Client: What chemical problem does this site on the bacterial glutathione-dependent formaldehyde-activating enzyme pose?

Consultant: It mixes oily side chains with acidic loops and exposed backbone, so a binder must cover nonpolar surface without stranding polar groups. Every structure and binding effect here is computed from modelled complexes, not measured.

Client: The target's sequence is: MVDGSCLCGKVRYQVEINPDNVLNCHCKFCRKAHGADYATMAIVDSSTLILNDESSCLKEHQSGAGGYRAFCSECGTRLMNYSPDRTSFFCVTLSTVDTPLDLKPAAHINVESKAGWCAPYEGIPQFSAFPEGL

The starting minibinder, our first parent, is: VSLSDIIKLTKKLLKRFKNDPKLARNLRKFIRFFEYIREFKRKHPHEFRASQELLRYIYKALKEFDKTGKDPKKFVRRMRIYMFQFV

Predicted starting complex, target first:
């Protein structure tokens, strides 16, 4: 039960977040899509998602292996990624959550693809690519 | 390891666990997801960017769960993390 929004406020959502399903992804897709050293993403159950987009600003880009990365067309904020059916897989960009959260991501993943200047912070597991033991 | 191998093994697990509603629901989501990824690869073979290493990790997780049946919550969570790599 958290609220999230894009920078301009035209796209808003509510969703349930489980801290165990929050990851820092250092892959090149996340770095390029978000314009950032890594993206903190929360894998969610789409049945808990409530989306408000009255101005129809949420647009999507299909990339990689066929998933969608959704963003606000007015302000560019990258809000969520999902499978084409929008139910089999769904995640939200944690930094777009407005509700105060006291959580620690479960891991850094894809650190083999990290930005060369990035020192992933310590205190959580780091995986070169794919975790086996989370 | 192919996406078809992954789908086939996931369907085997669904038959085995059809009487566990939460696990069955997640297994159906996995099947639909990998069927879509396979169709994307078929239509866009030069744009498809999932490594064979990722497919092997997915297959290994499915095989391990097929063998043990242990801790379905951790299995589902691991599969979701791997599915994240496709989007």

Is binding to the target enhanced by the binder variant Tyr82→Phe/Phe86→Asn?

Consultant: No, it is predicted to be greatly diminished. In the binder's fourth helix, Phe82 still meets target Phe130 but lacks Tyr82's hydrogen bond to the backbone of target Pro131. Asn86 trades nonpolar contact with target Ala65 for a backbone hydrogen bond. Either mutation could be responsible.

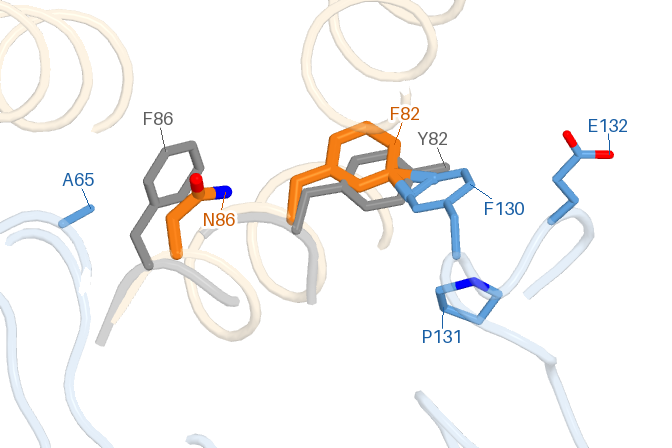
Tyr82→Phe/Phe86→Asn near target Ala65, Phe130 and Pro131, with old side chains gray, new ones orange and target residues blue. Each close-up shows one of several predicted models, with close polar atoms joined by dashes; the text follows the consensus of the predictions, so the two can differ.

Client: After Met83→Phe, does the binder bind more or less avidly?

Consultant: Less avidly, the model suggests. Both side chains touch target Phe89, but binder Lys29 loses its salt bridge to target Asp45. A rigid ring may fit here less well than flexible methionine.

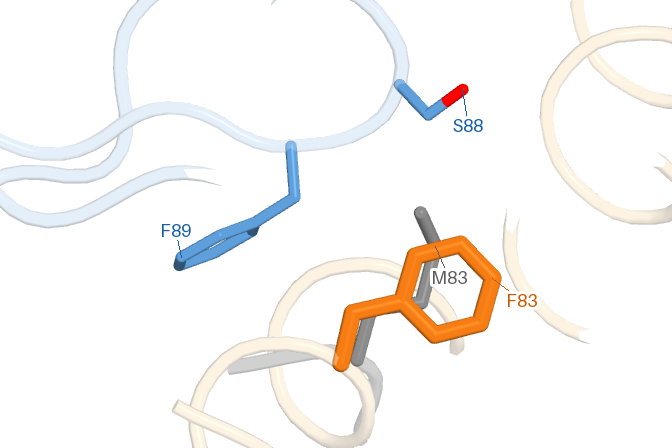
Met83→Phe beside target Ser88 and Phe89.

Client: Does Gln85→Glu/Phe86→Glu retain less affinity than the parent?

Consultant: Yes, far less is predicted. The parent's Gln85 hydrogen-bonds to target Asn110 and touches target Phe130, while its Phe86 covers target Ala65. The variant cannot be placed reliably, so its contacts are unknown. Burying adjacent carboxylates could be costly.

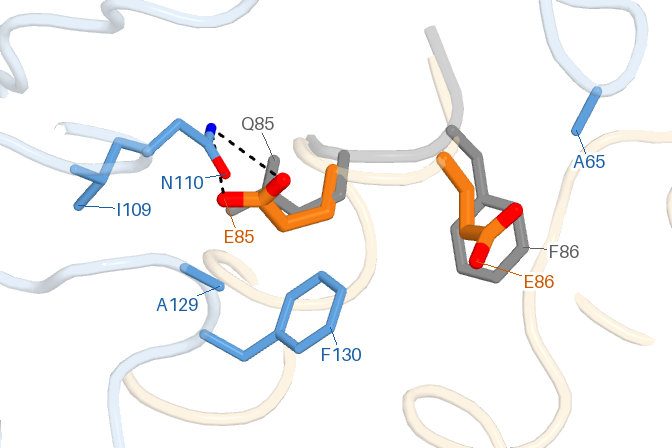
Gln85→Glu/Phe86→Glu with target Ala65, Asn110 and Phe130.

Client: Does Arg80→Val/Phe84→Ala leave binding intact?

Consultant: No, predicted binding is severely impaired. Binder Phe84 sits among target Cys25, Met41, Phe89, Cys91 and Ile109, and alanine reaches only Phe89. Val80 keeps arginine's contact with target Ile43. The emptied hydrophobic pocket is the likelier cause, though the mutations come together.

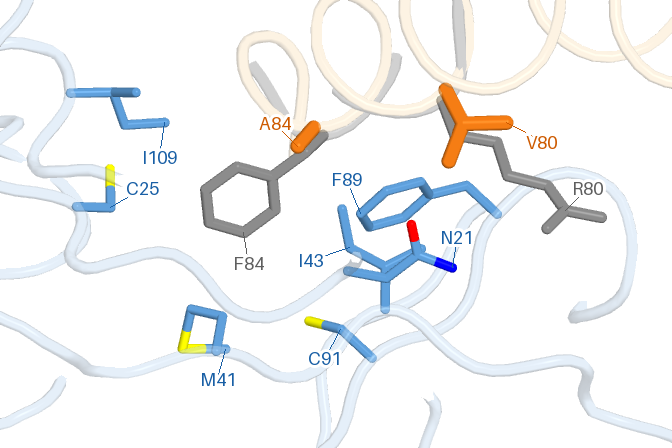
Arg80→Val/Phe84→Ala among target Cys25, Met41, Ile43, Phe89, Cys91 and Ile109.

Client: Is binding enhanced by Phe48→Asn/Met83→Ser?

Consultant: No, it is diminished in the prediction. Phe48, in a binder loop, rests on target Ala65, whereas asparagine finds no lasting partner. Ser83 still touches target Phe89 but offers less nonpolar surface than methionine. Both changes may contribute.

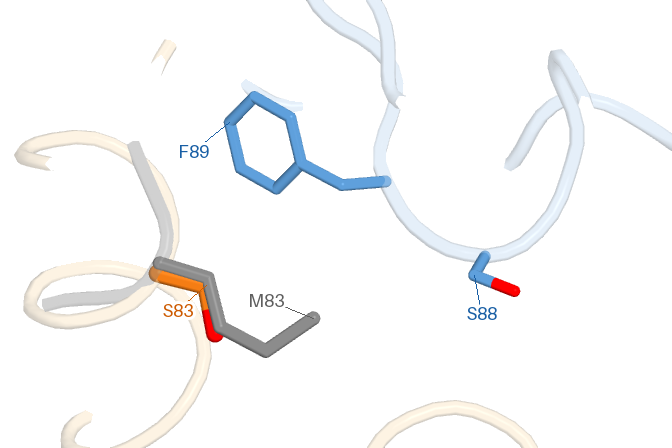
Met83→Ser beside target Ser88 and Phe89.

Client: After Phe33→Leu/Arg78→Leu, is binding more or less avid?

Consultant: Apparently neither; modelled binding looks unchanged. In the binder's second helix, Leu33 keeps contact with target Ser83 but lets go of Ser88 and Phe89. Leu78 exchanges arginine's hydrogen bond to the backbone of target Glu132 for contact with target Pro131 and Gly133. Gains may offset losses, and the parent stays.

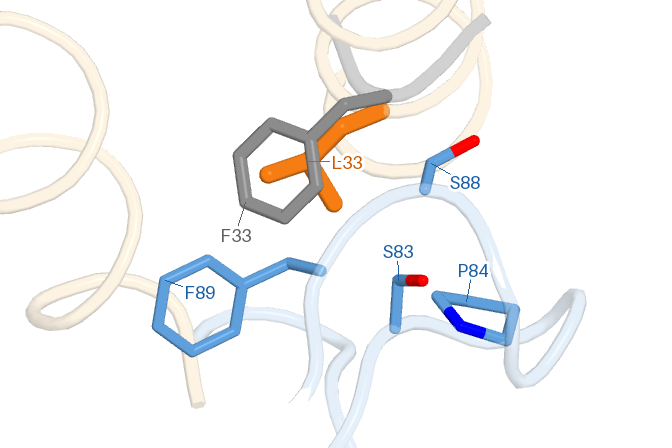
Phe33→Leu near target Ser83, Ser88 and Phe89.

Client: Does Phe40→Tyr/Tyr82→Met retain less affinity?

Consultant: No, its predicted affinity is about the same, so it is not kept. Binder Tyr40 lies along target Gln62, Ala65 and Gly66 much as phenylalanine does. Met82 makes no stable contact, giving up target Phe130 and Pro131. Tyr82's hydrogen bond therefore looks dispensable, unless Tyr40 compensates.

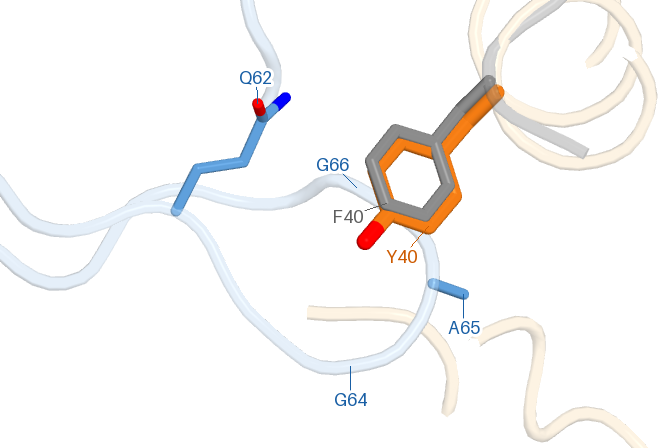
Phe40→Tyr along target Gln62, Gly64, Ala65 and Gly66.

Client: Does Arg32→Tyr leave binding intact?

Consultant: No, it is expected to impair binding. Arg32, in the binder's second helix, forms a salt bridge with target Asp85, while tyrosine only grazes target Asp85 and Ser88. Binder Lys29 also loses target Asp45, so poorer charge pairing along this edge may explain the drop.

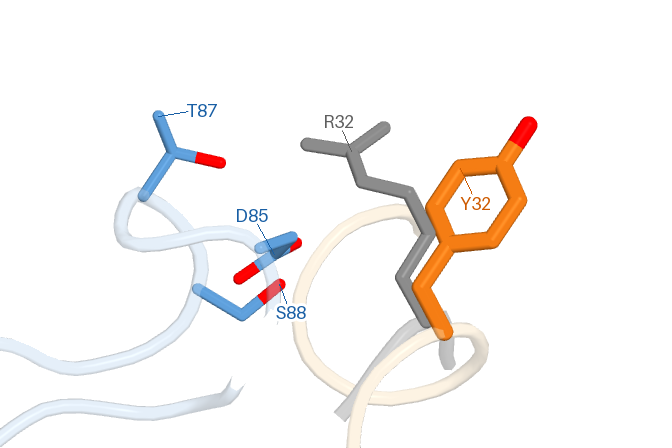
Arg32→Tyr near target Asp85, Thr87 and Ser88.

Client: Is binding enhanced by Lys60→Arg/Met83→Tyr?

Consultant: No, it is sharply diminished in the model. Binder Arg60 preserves the salt bridge to target Glu132. Tyr83 still meets target Phe89, but binder Phe33 loses that residue, and binder Lys29 loses target Asp45. Given the phenylalanine result, I suspect the ring at 83.

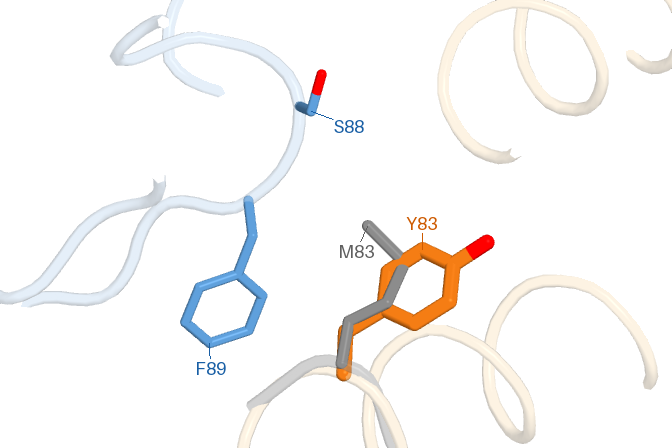
Met83→Tyr beside target Ser88 and Phe89.

Client: After Phe48→Tyr/Gln85→Glu, is binding more or less avid?

Consultant: Neither, by prediction, and the parent stands. Binder Tyr48 still covers target Ala65, and binder Glu85 keeps glutamine's hydrogen bond to target Asn110 and contact with target Phe130. Since glutamate is tolerated here, the earlier double-glutamate loss probably reflects position 86 or the combined charge.

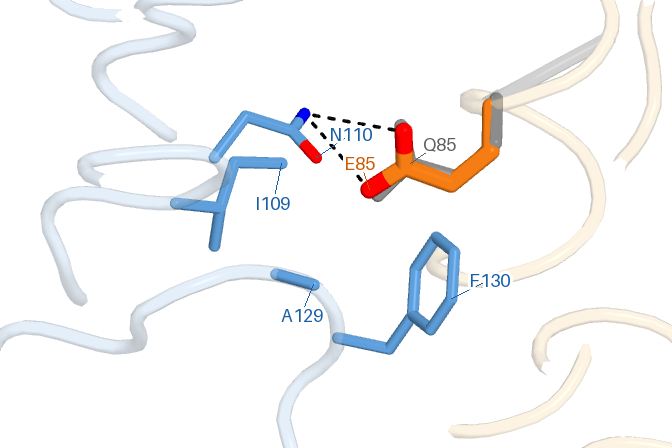
Gln85→Glu near target Ile109, Asn110 and Phe130.

Client: Does Glu53→Arg retain less affinity than the parent?

Consultant: No, it is predicted to hold more, and it becomes the parent. Glu53, in the binder's third helix, touches target Phe130 and in several earlier variants sits close to target Glu112, a like charge. Arginine gives up Phe130 and forms a salt bridge with Glu112, plausibly turning repulsion into attraction.

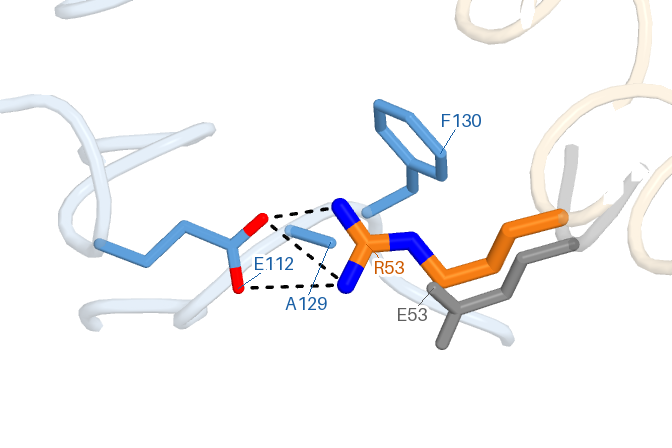
Glu53→Arg near target Glu112, Ala129 and Phe130.

Client: Does Leu54→Tyr/Tyr57→Phe leave binding intact?

Consultant: No, computed binding is impaired. Both third-helix positions keep touching target Phe130, and Tyr54 adds a hydrogen bond to target Asn110. However, binder Lys29, Arg77 and Arg78 lose interactions with target Asp45, Leu134 and Glu132, respectively. A local gain may come with poorer seating overall.

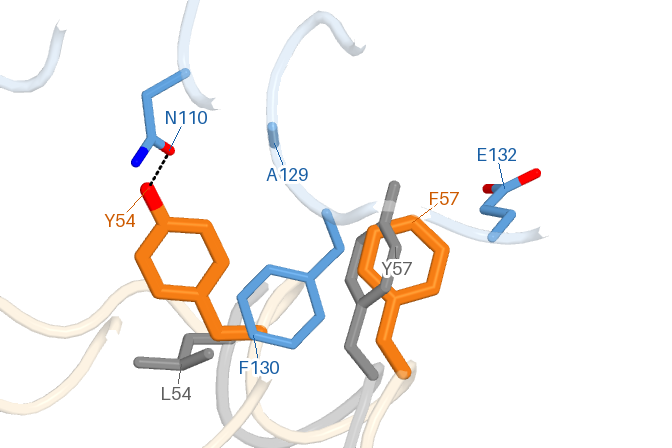
Leu54→Tyr/Tyr57→Phe near target Asn110, Phe130 and Glu132.

Client: Is binding enhanced by Tyr36→Leu/Phe40→Tyr?

Consultant: Yes, it is enhanced in the prediction, and both mutations join Arg53 in the parent. Binder Leu36 keeps tyrosine's contacts with target Pro84 and Asp85. Binder Tyr40 still lies along target Gln62 and Gly64 to Gly66, and adds a hydrogen bond to the backbone of target Ser63. That bond is absent from the earlier Tyr40 variant and may help, but neither mutation is tested alone. Binder Arg32 loses its salt bridge to target Asp85, so that pairing appears expendable here.

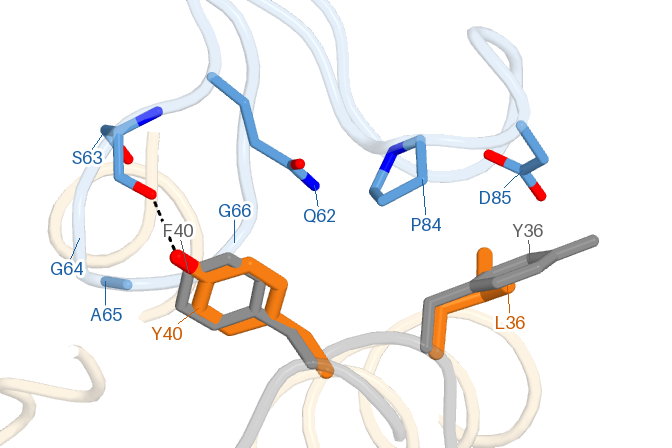
Tyr36→Leu/Phe40→Tyr near target Gln62 to Gly66, Pro84 and Asp85.

Client: After Arg49→Tyr, is binding more or less avid?

Consultant: Predicted binding looks unchanged, so arginine stays. This binder loop position hydrogen-bonds to target Gly64 backbone to backbone, which either residue can do. Tyrosine adds contact with target Phe29 and Gly64 to no evident benefit.

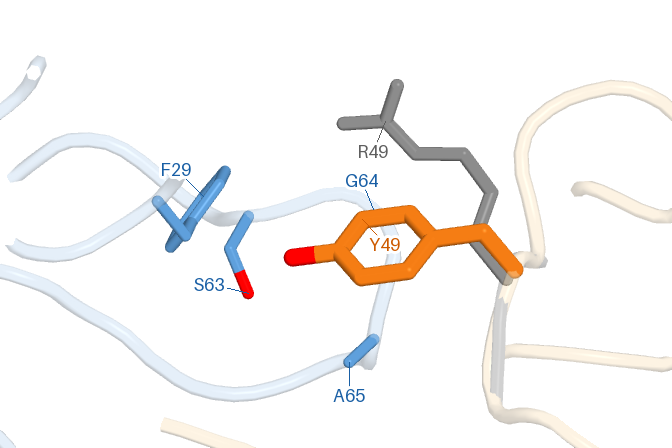
Arg49→Tyr near target Phe29 and Gly64.

Client: Does Tyr40→Leu/Arg78→Glu retain less affinity?

Consultant: Yes, much less in the model. Binder Leu40 reaches only target Ala65, losing the broad loop contact and the bond to target Ser63. Binder Glu78 touches target Leu134 instead of bonding to target Glu132. Leucine is tolerated at 78 in an earlier pair, so I suspect the missing ring at 40, the new negative charge near Glu132, or both.

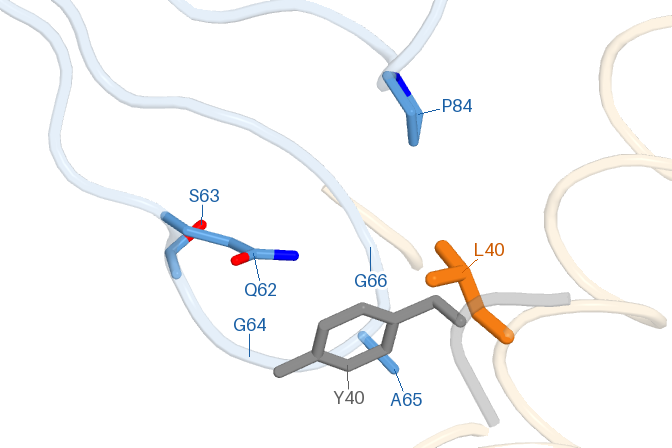
Tyr40→Leu along target Gln62 to Gly66.

Client: Does Phe33→His/Tyr57→Asn leave binding intact?

Consultant: No, it is predicted to impair binding heavily. Binder His33 keeps target Ser83 and Phe89 but loses Ser88. Binder Asn57 still touches target Phe130 and Glu132, although binder Lys60 loses its salt bridge to the latter. Both replacements are smaller and more polar, which may suit these aromatic neighbours poorly.

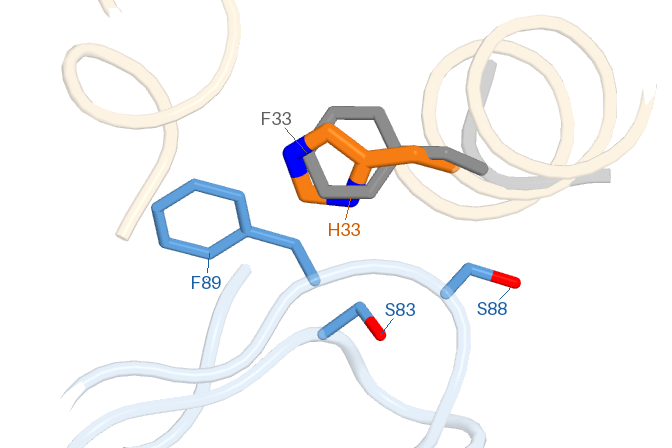
Phe33→His near target Ser83, Ser88 and Phe89.

Client: Is binding enhanced by Tyr57→Met/Val87→Tyr?

Consultant: No, computed binding is diminished. Binder Met57 keeps target Phe130 and Glu132. At the binder's C-terminus, Tyr87 retains a hydrogen bond to target Arg69 but trades target Asn81 and Tyr82 for Ala65 and Ser83. Binder Leu36 and Ile37 lose their hold on target Pro84 and Gly66, respectively, so the ring may crowd the second helix.

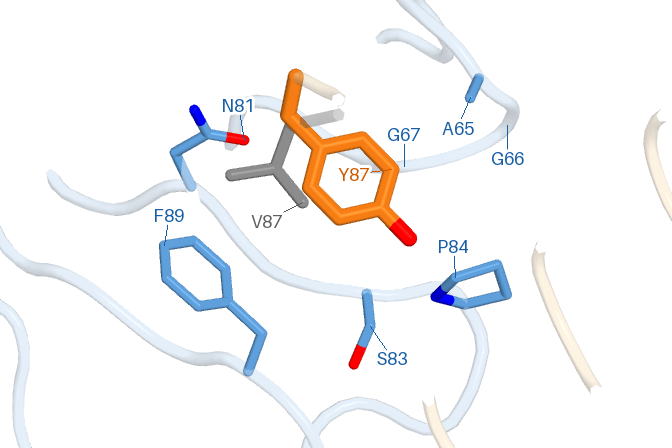
Val87→Tyr among target Ala65, Gly67, Asn81, Ser83 and Phe89.

Client: After Tyr57→Trp/Phe86→Ser, is binding more or less avid?

Consultant: Far less avid, the prediction suggests. Binder Trp57 keeps tyrosine's partners, target Phe130 and Glu132. The parent's Phe86 covers target Ala65, and its backbone hydrogen-bonds to target Ser63 and Gly67, whereas serine holds none of these. Binder Tyr40 also loses its bond to Ser63. The ring at 86 may steady this region, though tryptophan could share the blame.

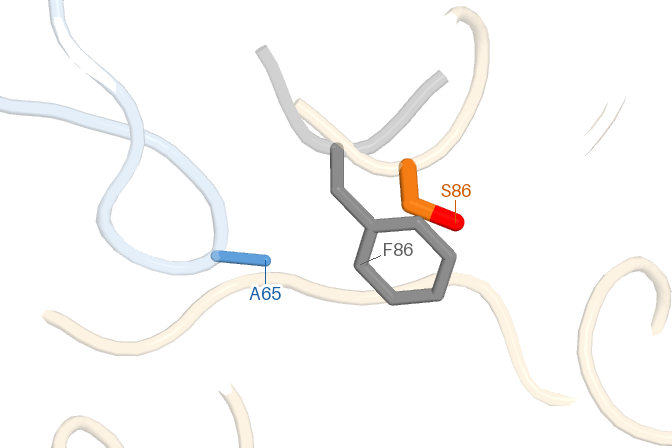
Phe86→Ser beside target Ala65.

Client: Which design comes out best overall?

Consultant: The one carrying Tyr36→Leu/Phe40→Tyr/Glu53→Arg, predicted to bind far better than the start, with a confidently modelled interface. Its sequence is: VSLSDIIKLTKKLLKRFKNDPKLARNLRKFIRFFELIREYKRKHPHEFRASQRLLRYIYKALKEFDKTGKDPKKFVRRMRIYMFQFV

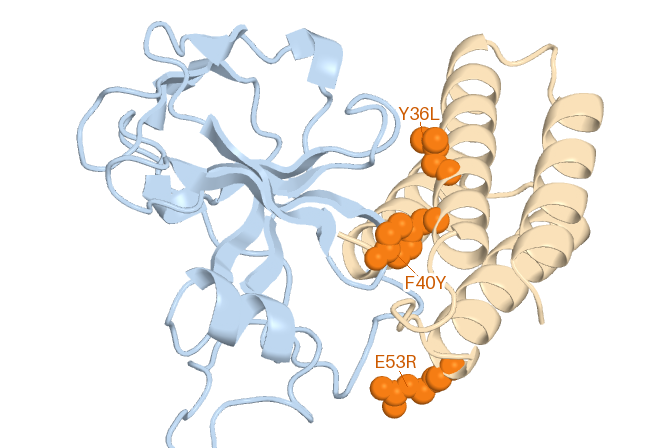
The whole final complex, with the target pale blue, the binder pale orange and side chains that differ from the start as orange spheres.

Client: So what does this target want from a binder?

Consultant: The predictions favor a hydrophobic core on the binder's fourth helix: Phe84 in the pocket around target Met41 and Ile109, flexible Met83 against target Phe89, and Phe86 over target Ala65, followed by a compact Val87. They also favor an aromatic at binder position 40 along the target's glycine-rich loop, best as tyrosine together with Leu36. Around the edge, they favor positive charges facing the target's acids, most clearly binder Arg53 opposite Glu112, with binder Lys29 opposite Asp45 and binder Lys60 opposite Glu132.

Binder positions 48 and 85 accept close analogues, and 49 accepts tyrosine. The predictions argue against rings at 83, tyrosine at 32, shrinking 84 and polar residues at 86. Every variant replacing Tyr57 also fares worse, though the contacts do not show why. The warnings about 57, 84 and 86 rest on paired mutations, so they are less certain.